# Fitting an antibody to the tail of a carrier domain

How can an antibody grip a site that mixes oily side chains, charges and exposed backbone? It must cover the nonpolar groups while giving buried polar ones partners to replace water. The target here is a carrier domain-containing protein from Persicobacteraceae, and the site spans two helix ends, a loop and the C-terminal tail.

Target sequence: MSPYYEKIKSILVGLKVAEDTIRPEADLINDLGLSSVDVVDLIFSIEAAYDLKIPEEEIHNLLTIKDLEAYIKNNVSLYHREH

Starting antibody Fv: VH: QVQLPESGPRLVKPSETLSLTCSVSGESISSDDYLYTWIRQHPGKGLEWIGNIIDEDLPNYSPSLKTRLTISIDTSKNQFYLRLNSATAADTAVYYCARLGGDYDLSSGPTAPDVVWGQGTTVTVSS VL: DIVMTQSPLSLPVTPGEPASISCRSSQSLLRSNGNSPLDWYLQKPGQSPQLLIYLASNRYSGVPDRFSGSGSGTYFTLKISRVEAEDVGVYYCMQALQGRLTFGQGTKVEIK

In silico complex, binder last:
Amino acid sequence: MSPYYEKIKSILVGLKVAEDTIRPEADLINDLGLSSVDVVDLIFSIEAAYDLKIPEEEIHNLLTIKDLEAYIKNNVSLYHREH
Amino acid sequence: QVQLPESGPRLVKPSETLSLTCSVSGESISSDDYLYTWIRQHPGKGLEWIGNIIDEDLPNYSPSLKTRLTISIDTSKNQFYLRLNSATAADTAVYYCARLGGDYDLSSGPTAPDVVWGQGTTVTVSS
Amino acid sequence: DIVMTQSPLSLPVTPGEPASISCRSSQSLLRSNGNSPLDWYLQKPGQSPQLLIYLASNRYSGVPDRFSGSGSGTYFTLKISRVEAEDVGVYYCMQALQGRLTFGQGTKVEIK
Repeated sequence: MSPYYEKIKSILVGLKVAEDTIRPEADLINDLGLSSVDVVDLIFSIEAAYDLKIPEEEIHNLLTIKDLEAYIKNNVSLYHREH
Repeated sequence: QVQLPESGPRLVKPSETLSLTCSVSGESISSDDYLYTWIRQHPGKGLEWIGNIIDEDLPNYSPSLKTRLTISIDTSKNQFYLRLNSATAADTAVYYCARLGGDYDLSSGPTAPDVVWGQGTTVTVSS
Repeated sequence: DIVMTQSPLSLPVTPGEPASISCRSSQSLLRSNGNSPLDWYLQKPGQSPQLLIYLASNRYSGVPDRFSGSGSGTYFTLKISRVEAEDVGVYYCMQALQGRLTFGQGTKVEIK
């Protein structure tokens, strides 16, 4: 699993999401049961971890863990990529 | 040493698809570590980032080209590709491929990036 | 997208004299670790771009010590302490803060 996926999983466990429900295709609301507040907390934690600012208009397209992972990979600095 | 020769037709007719191949030699295309990148340069102008791809599912495109642009990767052939549909004379340029990334060591801080550019290939879009 | 603006766009130089090129970004490139991912490239006539400076101030391997970079946040400078004839070409700054890379317009350095 990528380091981005593992970081997202760590944040979700901290939000009390059951670890056995966490998988790349899981929908944040329908499969993981996150409230709107939980999604905001998740977004803020990702922004802090990767020094990102996710525009509000992009957030509605981030429905699954895989969507979050893809967004991070495509938007982090060249110098924040692990080798 | 890693080399990135570009190849493809040098003349493309308007409305047709501009297609280029970047062949990676000396190392395998692998993992999420590198940005496999396309950059172009119009005659007498500066460098313009077109897009990059990390893996088969993660292309990233310039907003101005996004609707016409496909970047893809074939790890079994060790190649990545540029397709630009509906070509016009404004797409006439030198096209470069590049592999951008580096050995980033979190414990000792950032190291020099690992940067390789192709030699460039000129594509002319003309009737 | 982050817009990179270079000045000057044309820089005629006399060999042996210093040269300075500036680059401004439309938003801060400063990261929480104190680095600013701003790279400098040189494209010599008829060649592919070559990396000179990474992370604002670090010389890439093989780059002569007459080249130096400085700056942080939104304003960056490339300096050549004594210009040589082989330094002619177009210099570009590039932001590497985001996965969508952007370049400055270029500064053409030529011998007058």

All structures and binding changes here are computed predictions, not observations. H: and L: mark the antibody's heavy and light chains, each numbered sequentially, and unprefixed residues belong to the target. Each mutant is compared with the template, the best design so far.

At the start, both chains surround Y79, CDR-H2 lies against K73 and N74, and CDR-L3 hydrogen-bonds to the backbone between N75 and L78.

## Mutant 1

Would H:L100→A + L:G99→E outcompete the template for the target?

Result: No, it is predicted to lose. In the template, H:L100 packs against L78 and L:G99 forms a backbone hydrogen bond with N75. Alanine may leave a cavity and glutamate may crowd the backbone pairing, but the mutant has no reliable pose to check.

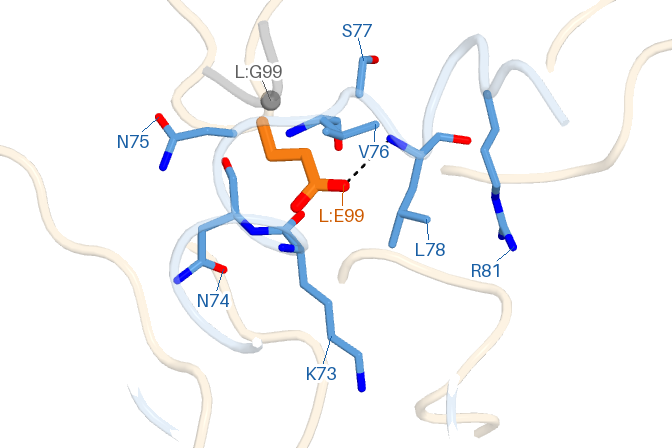
L:G99→E near N74, N75 and V76, with the old side chain gray, the new one orange and target residues blue. Throughout, dashed lines are the polar contacts of just the one model drawn; some don't hold up in repeat predictions, and the text doesn't count them.

## Mutant 2

Is binding preserved, improved or reduced following L:P37→N + L:L55→H?

Result: Reduced, by prediction. Both original residues lie against Y79. More polar replacements may suit its ring poorly, although the model cannot place this mutant with confidence.

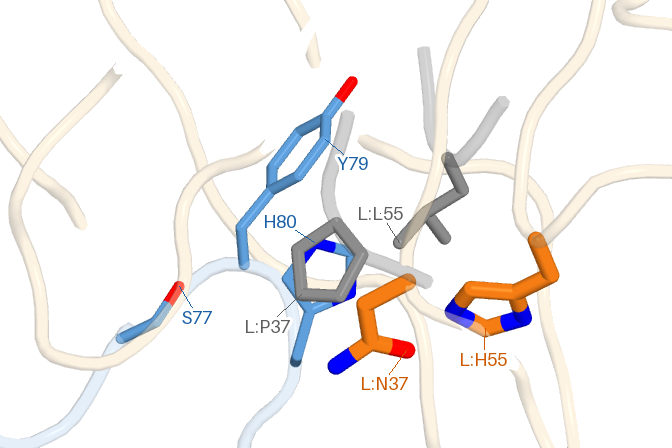
L:P37→N + L:L55→H beside S77, Y79 and H80.

## Mutant 3

Would H:G102→S + L:N33→D compromise the hold on the target?

Result: Unlikely; the modelled hold tightens, and this becomes the template. H:G102 only grazes H83, whereas serine packs against Y79. H:P110 also reaches that ring as H:Y104 leaves it, suggesting that CDR-H3 resettles. Neither residue at L:33 makes a steady contact, but the two mutations' effects cannot be separated.

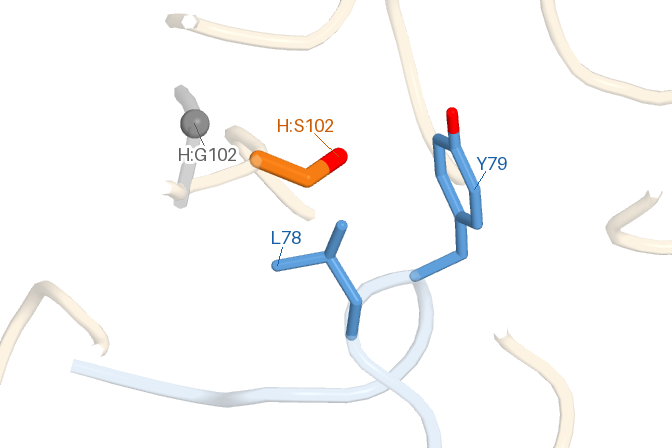
H:G102→S with L78 and Y79.

## Mutant 4

Would H:L35→F outcompete the template?

Result: No, the model expects it to lose. H:L35 rests against R81. No dependable pose emerges for the mutant, so it is only an inference that a rigid ring fits this space less well.

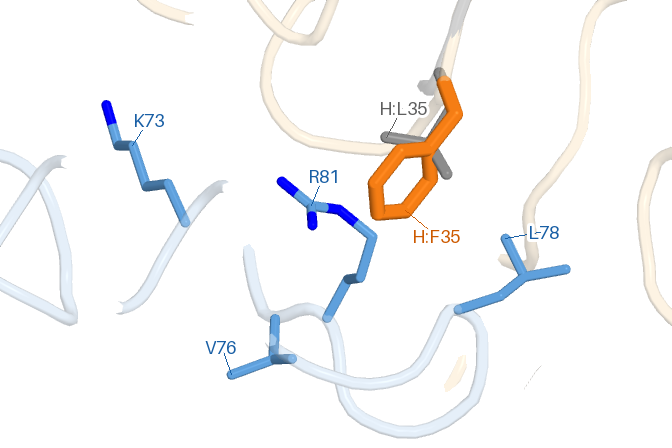
H:L35→F laid onto the template's pose, near V76, L78 and R81.

## Mutant 5

Is binding preserved, improved or reduced following L:R31→F?

Result: Predicted binding improves, and the mutation is kept. Arginine hydrogen-bonds to H80 and packs against it, while phenylalanine touches D51, S77, Y79 and H80. A broad ring bridging loop and tail apparently outweighs losing that bond and several CDR-L3 contacts with S77 and L78.

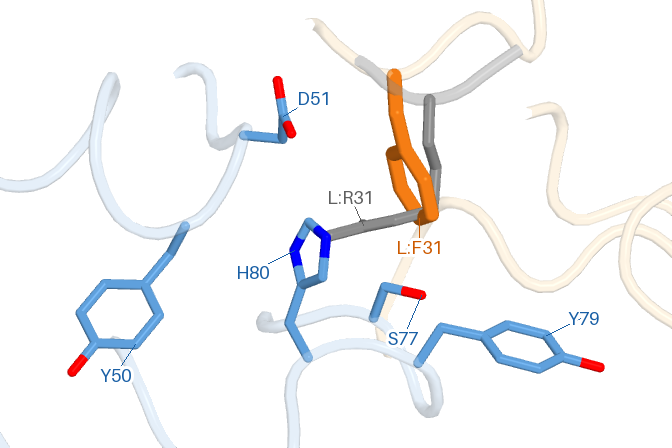
L:R31→F among D51, S77, Y79 and H80.

## Mutant 6

Would H:E56→D + L:S32→H compromise the hold?

Result: Yes, a looser hold is expected. Histidine keeps serine's backbone hydrogen bond to D51 but trades the side-chain bond for packing. H:56 has no steady contact before or after. With H:P59 and L:A96 gaining contacts elsewhere, the interface does not clearly explain the decline.

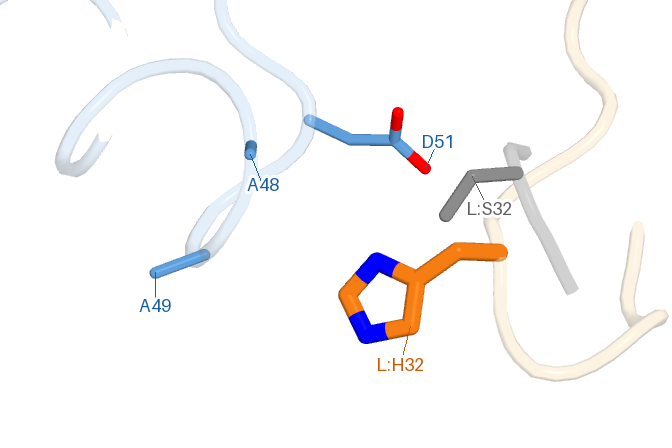
L:S32→H beside A48, A49 and D51.

## Mutant 7

Would L:P37→R + L:L55→V outcompete the template?

Result: No, it is predicted to lose by a wide margin. Two residues lining Y79 change, and no trustworthy pose remains. Arginine may bring too much bulk and charge, while valine may fall short of the ring.

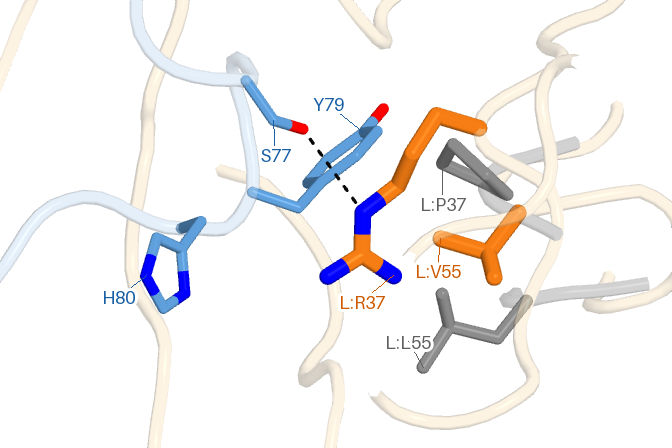
L:P37→R + L:L55→V near S77, Y79 and H80.

## Mutant 8

Is binding preserved, improved or reduced following H:L106→S + L:S32→H?

Result: Improved in the model, so both mutations carry forward. This time histidine keeps both hydrogen bonds to D51, packs against it and bonds to the A48 backbone. H:106 gives up only glancing contact with A49 and E82, while H:D32 and H:P59 gain bonds to H83 and N74. Since mutant 6 carries the same histidine, its value seems to depend on the accompanying mutation.

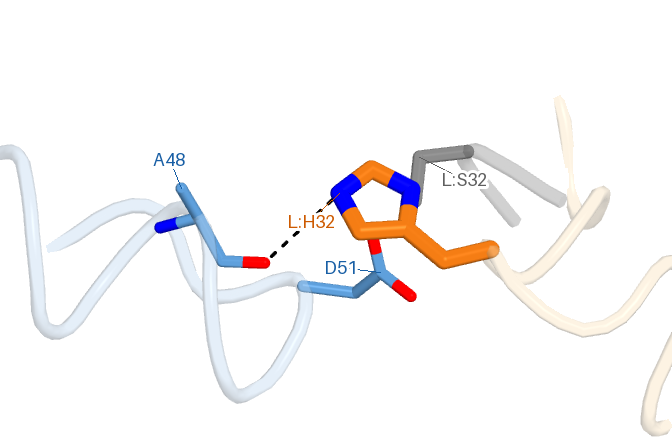
L:S32→H with A48 and D51.

## Mutant 9

Would H:N60→D compromise the hold?

Result: Yes, the predicted loss is large. Asparagine packs against N74 and hydrogen-bonds to its backbone, whereas aspartate hardly reaches it. The bonds from H:P59 to N74 and H:S102 to H83 also vanish. The likely reason is that an amide can donate a hydrogen bond to a backbone carbonyl, while a similarly sized carboxylate cannot.

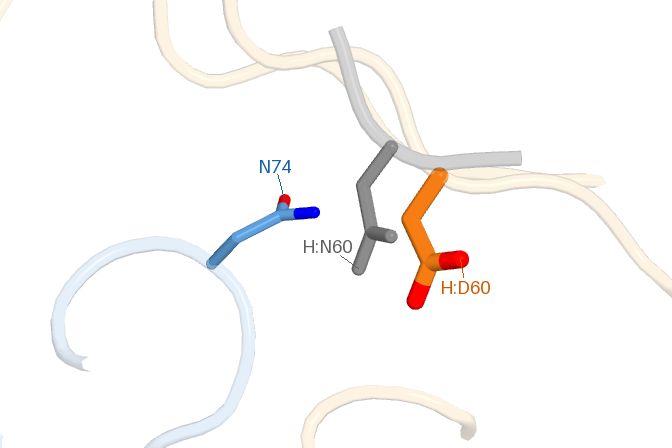
H:N60→D beside N74.

## Mutant 10

Would H:S102→L + H:P113→Y outcompete the template?

Result: No, it is expected to fall far behind. In this template, H:S102 touches L78 and bonds to H83 through its backbone, and H:P113 packs against Y79. Larger residues may overfill the space, though the mutant's pose is too uncertain to say.

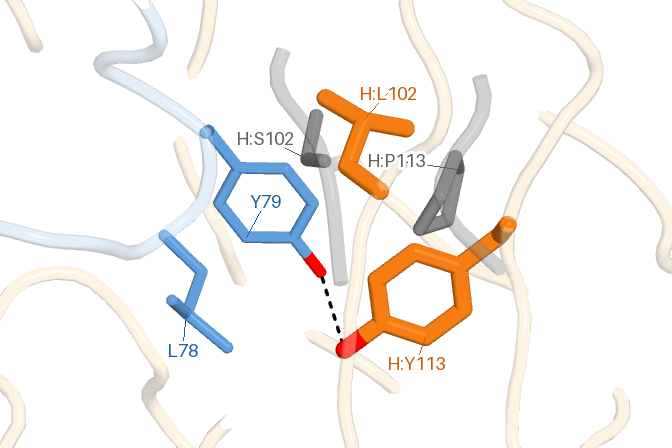
H:S102→L + H:P113→Y around L78 and Y79.

## Mutant 11

Is binding preserved, improved or reduced following H:D57→N + H:S108→T + L:N35→Y + L:R100→P?

Result: Computed binding improves, and all four join the template. None of the old residues has a steady target contact, and of the new ones only L:P100 brushes N75. Elsewhere, H:L35 moves from R81 to L78, H:Y104 gains R81, L:D33 packs against H80 and H:D103 releases H83. The benefit may come indirectly through loop shape, and no single mutation can claim it.

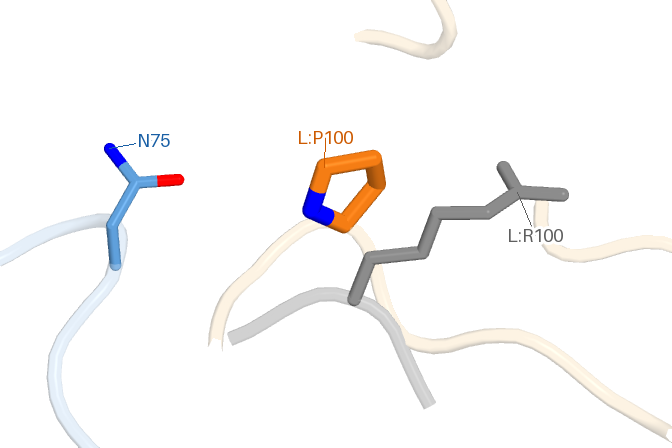
L:R100→P near N75.

## Mutant 12

Would H:N60→V + L:D39→N compromise the hold?

Result: Yes, severely, according to the model, which finds no convincing pose. Valine cannot make the side-chain bond from H:N60 to the N74 backbone. L:D39 hydrogen-bonds to Y79, and a neutral amide may accept that bond less well. Either change could be responsible.

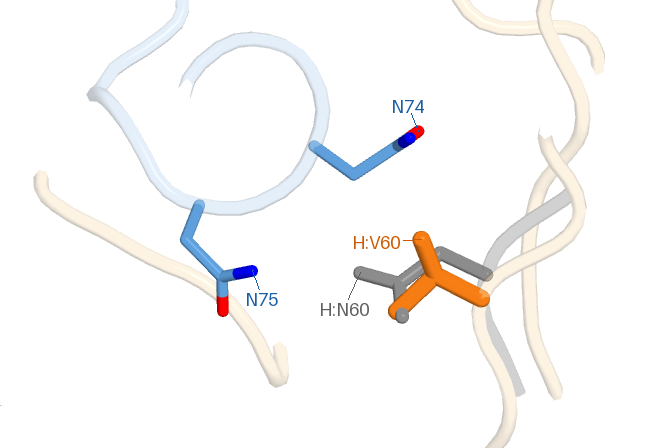
H:N60→V near N74 and N75.

## Mutant 13

Would L:F31→L + L:A96→S outcompete the template?

Result: No, it is predicted to lose. L:F31 now covers Y50, D51 and H80, but leucine misses Y50. Serine at L:96 adds a backbone bond to S77 yet loses alanine's packing against L78 and Y79. Reduced nonpolar contact plausibly outweighs the gains, which include new heavy-chain contacts with L78 and R81.

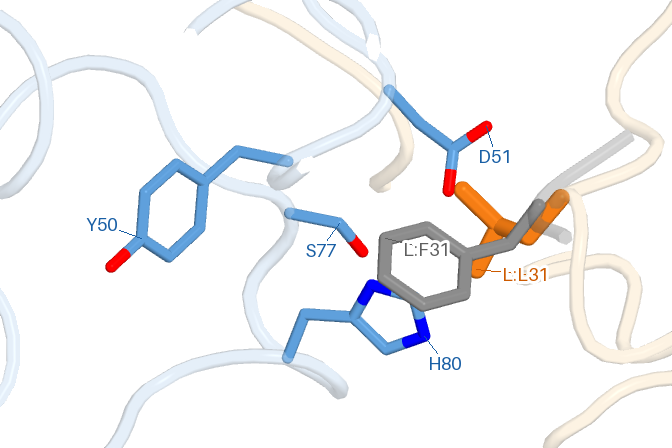
L:F31→L among Y50, D51, S77 and H80.

## Mutant 14

Is binding preserved, improved or reduced following L:F31→Q + L:Q98→S?

Result: Sharply reduced, in the prediction. Glutamine at L:31 keeps D51 and bonds to S77 but loses Y50 and H80. Serine at L:98 gives up packing against L52 and a bond to the K53 backbone. L:D33 also releases H80, so the light chain's grip appears to weaken on both loop and tail.

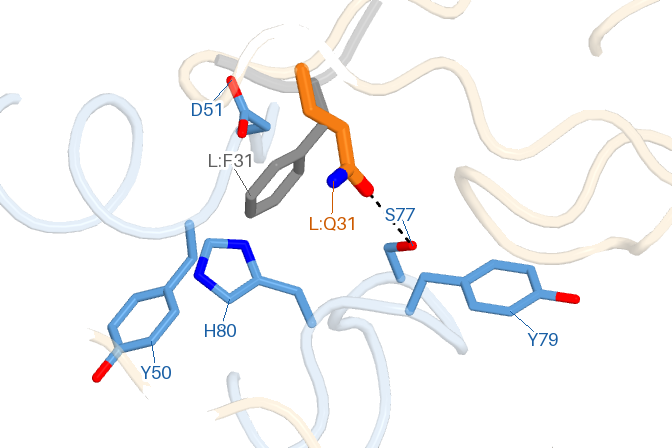
L:F31→Q with Y50, D51, S77 and H80.

## Mutant 15

Would H:L100→W + H:D103→Y compromise the hold?

Result: Yes, a much weaker hold is predicted, with no reliable pose. H:L100 packs against L78, while H:D103 has no steady contact in this template. Together with mutant 1, this hints that H:100 suits a medium-sized side chain, though neither mutant changes it alone.

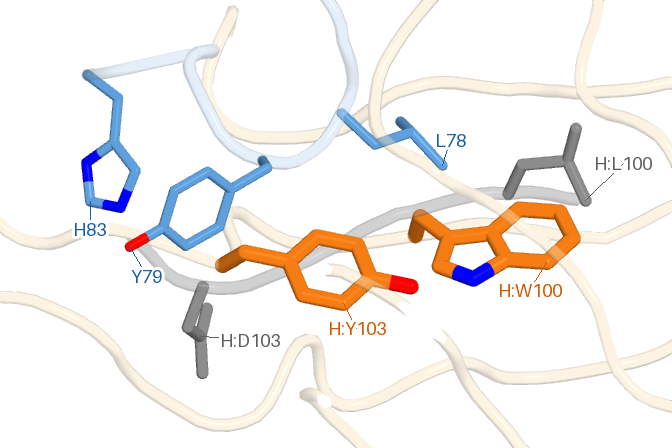
H:L100→W + H:D103→Y near L78, Y79 and H83.

## Mutant 16

Would L:P37→N outcompete the template?

Result: No, the model expects it to lose. Asparagine gains a hydrogen bond to S77 but gives up proline's packing against Y79, and H:Y104 loses Y79 and R81. This single mutation suggests that proline's compact nonpolar ring is worth more than the new bond, consistent with mutants 2 and 7.

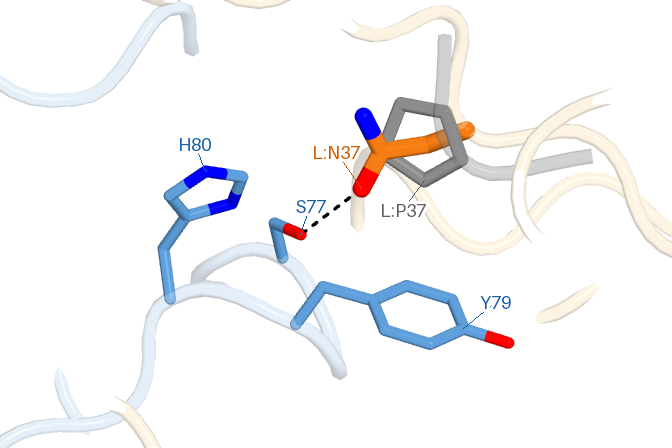
L:P37→N beside S77, Y79 and H80.

## Mutant 17

Is binding preserved, improved or reduced following H:I54→V + H:Y104→W + L:L55→F + L:G99→I?

Result: Predicted binding is greatly reduced. All four original residues touch the target: H:I54 at K73 and R81, H:Y104 from Y79 to E82, L:L55 at Y79 and L:G99 at N75. Three enlargements could cause crowding, but without a dependable pose the cause stays unresolved.

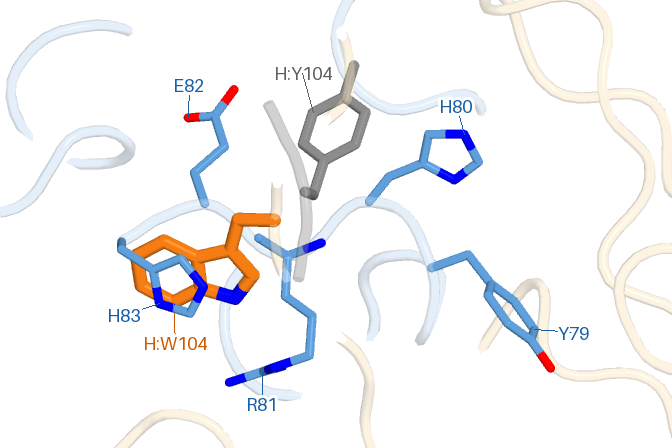
H:Y104→W laid onto the template's pose, alongside Y79, H80, R81 and E82.

## What this target wants

The best design is mutant 11, which also carries the mutations of mutants 3, 5 and 8. It is predicted to bind far better than the start, with a confidently modelled interface.

Final sequence: VH: QVQLPESGPRLVKPSETLSLTCSVSGESISSDDYLYTWIRQHPGKGLEWIGNIIDENLPNYSPSLKTRLTISIDTSKNQFYLRLNSATAADTAVYYCARLGSDYDSSTGPTAPDVVWGQGTTVTVSS VL: DIVMTQSPLSLPVTPGEPASISCRSSQSLLFHDGYSPLDWYLQKPGQSPQLLIYLASNRYSGVPDRFSGSGSGTYFTLKISRVEAEDVGVYYCMQALQGPLTFGQGTKVEIK

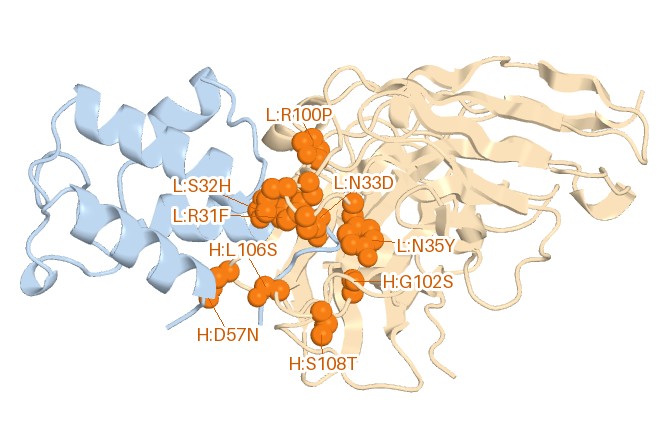
The final complex, with the target pale blue, the antibody pale orange and side chains that differ from the start as orange spheres.

The predictions favor a close-fitting pocket for Y79, lined by L:P37, L:Y54, L:L55, L:A96, H:S102, H:P110 and H:P113, with L:D39 as its hydrogen-bond partner. Neighboring L78 is covered by medium aliphatic side chains at H:L35 and H:L100, and H:Y104 lies along the tail. An aromatic ring at L:31 is favored for spanning Y50, D51 and H80.

Around this core, the predictions favor a neutral hydrogen-bond donor at H:60 for the N74 backbone. The best design also keeps the backbone pairing from L:A96, L:L97 and L:G99, along with L:Q98 reaching K53 and L:H32 bonding to D51.

The changes to avoid are aspartate at H:60, phenylalanine at H:35 and trading the packing of L:P37 for a polar bond. Extra bulk around L78 and Y79, or losing the ring at L:31, also looks unfavorable, although that evidence comes mostly from combined mutations.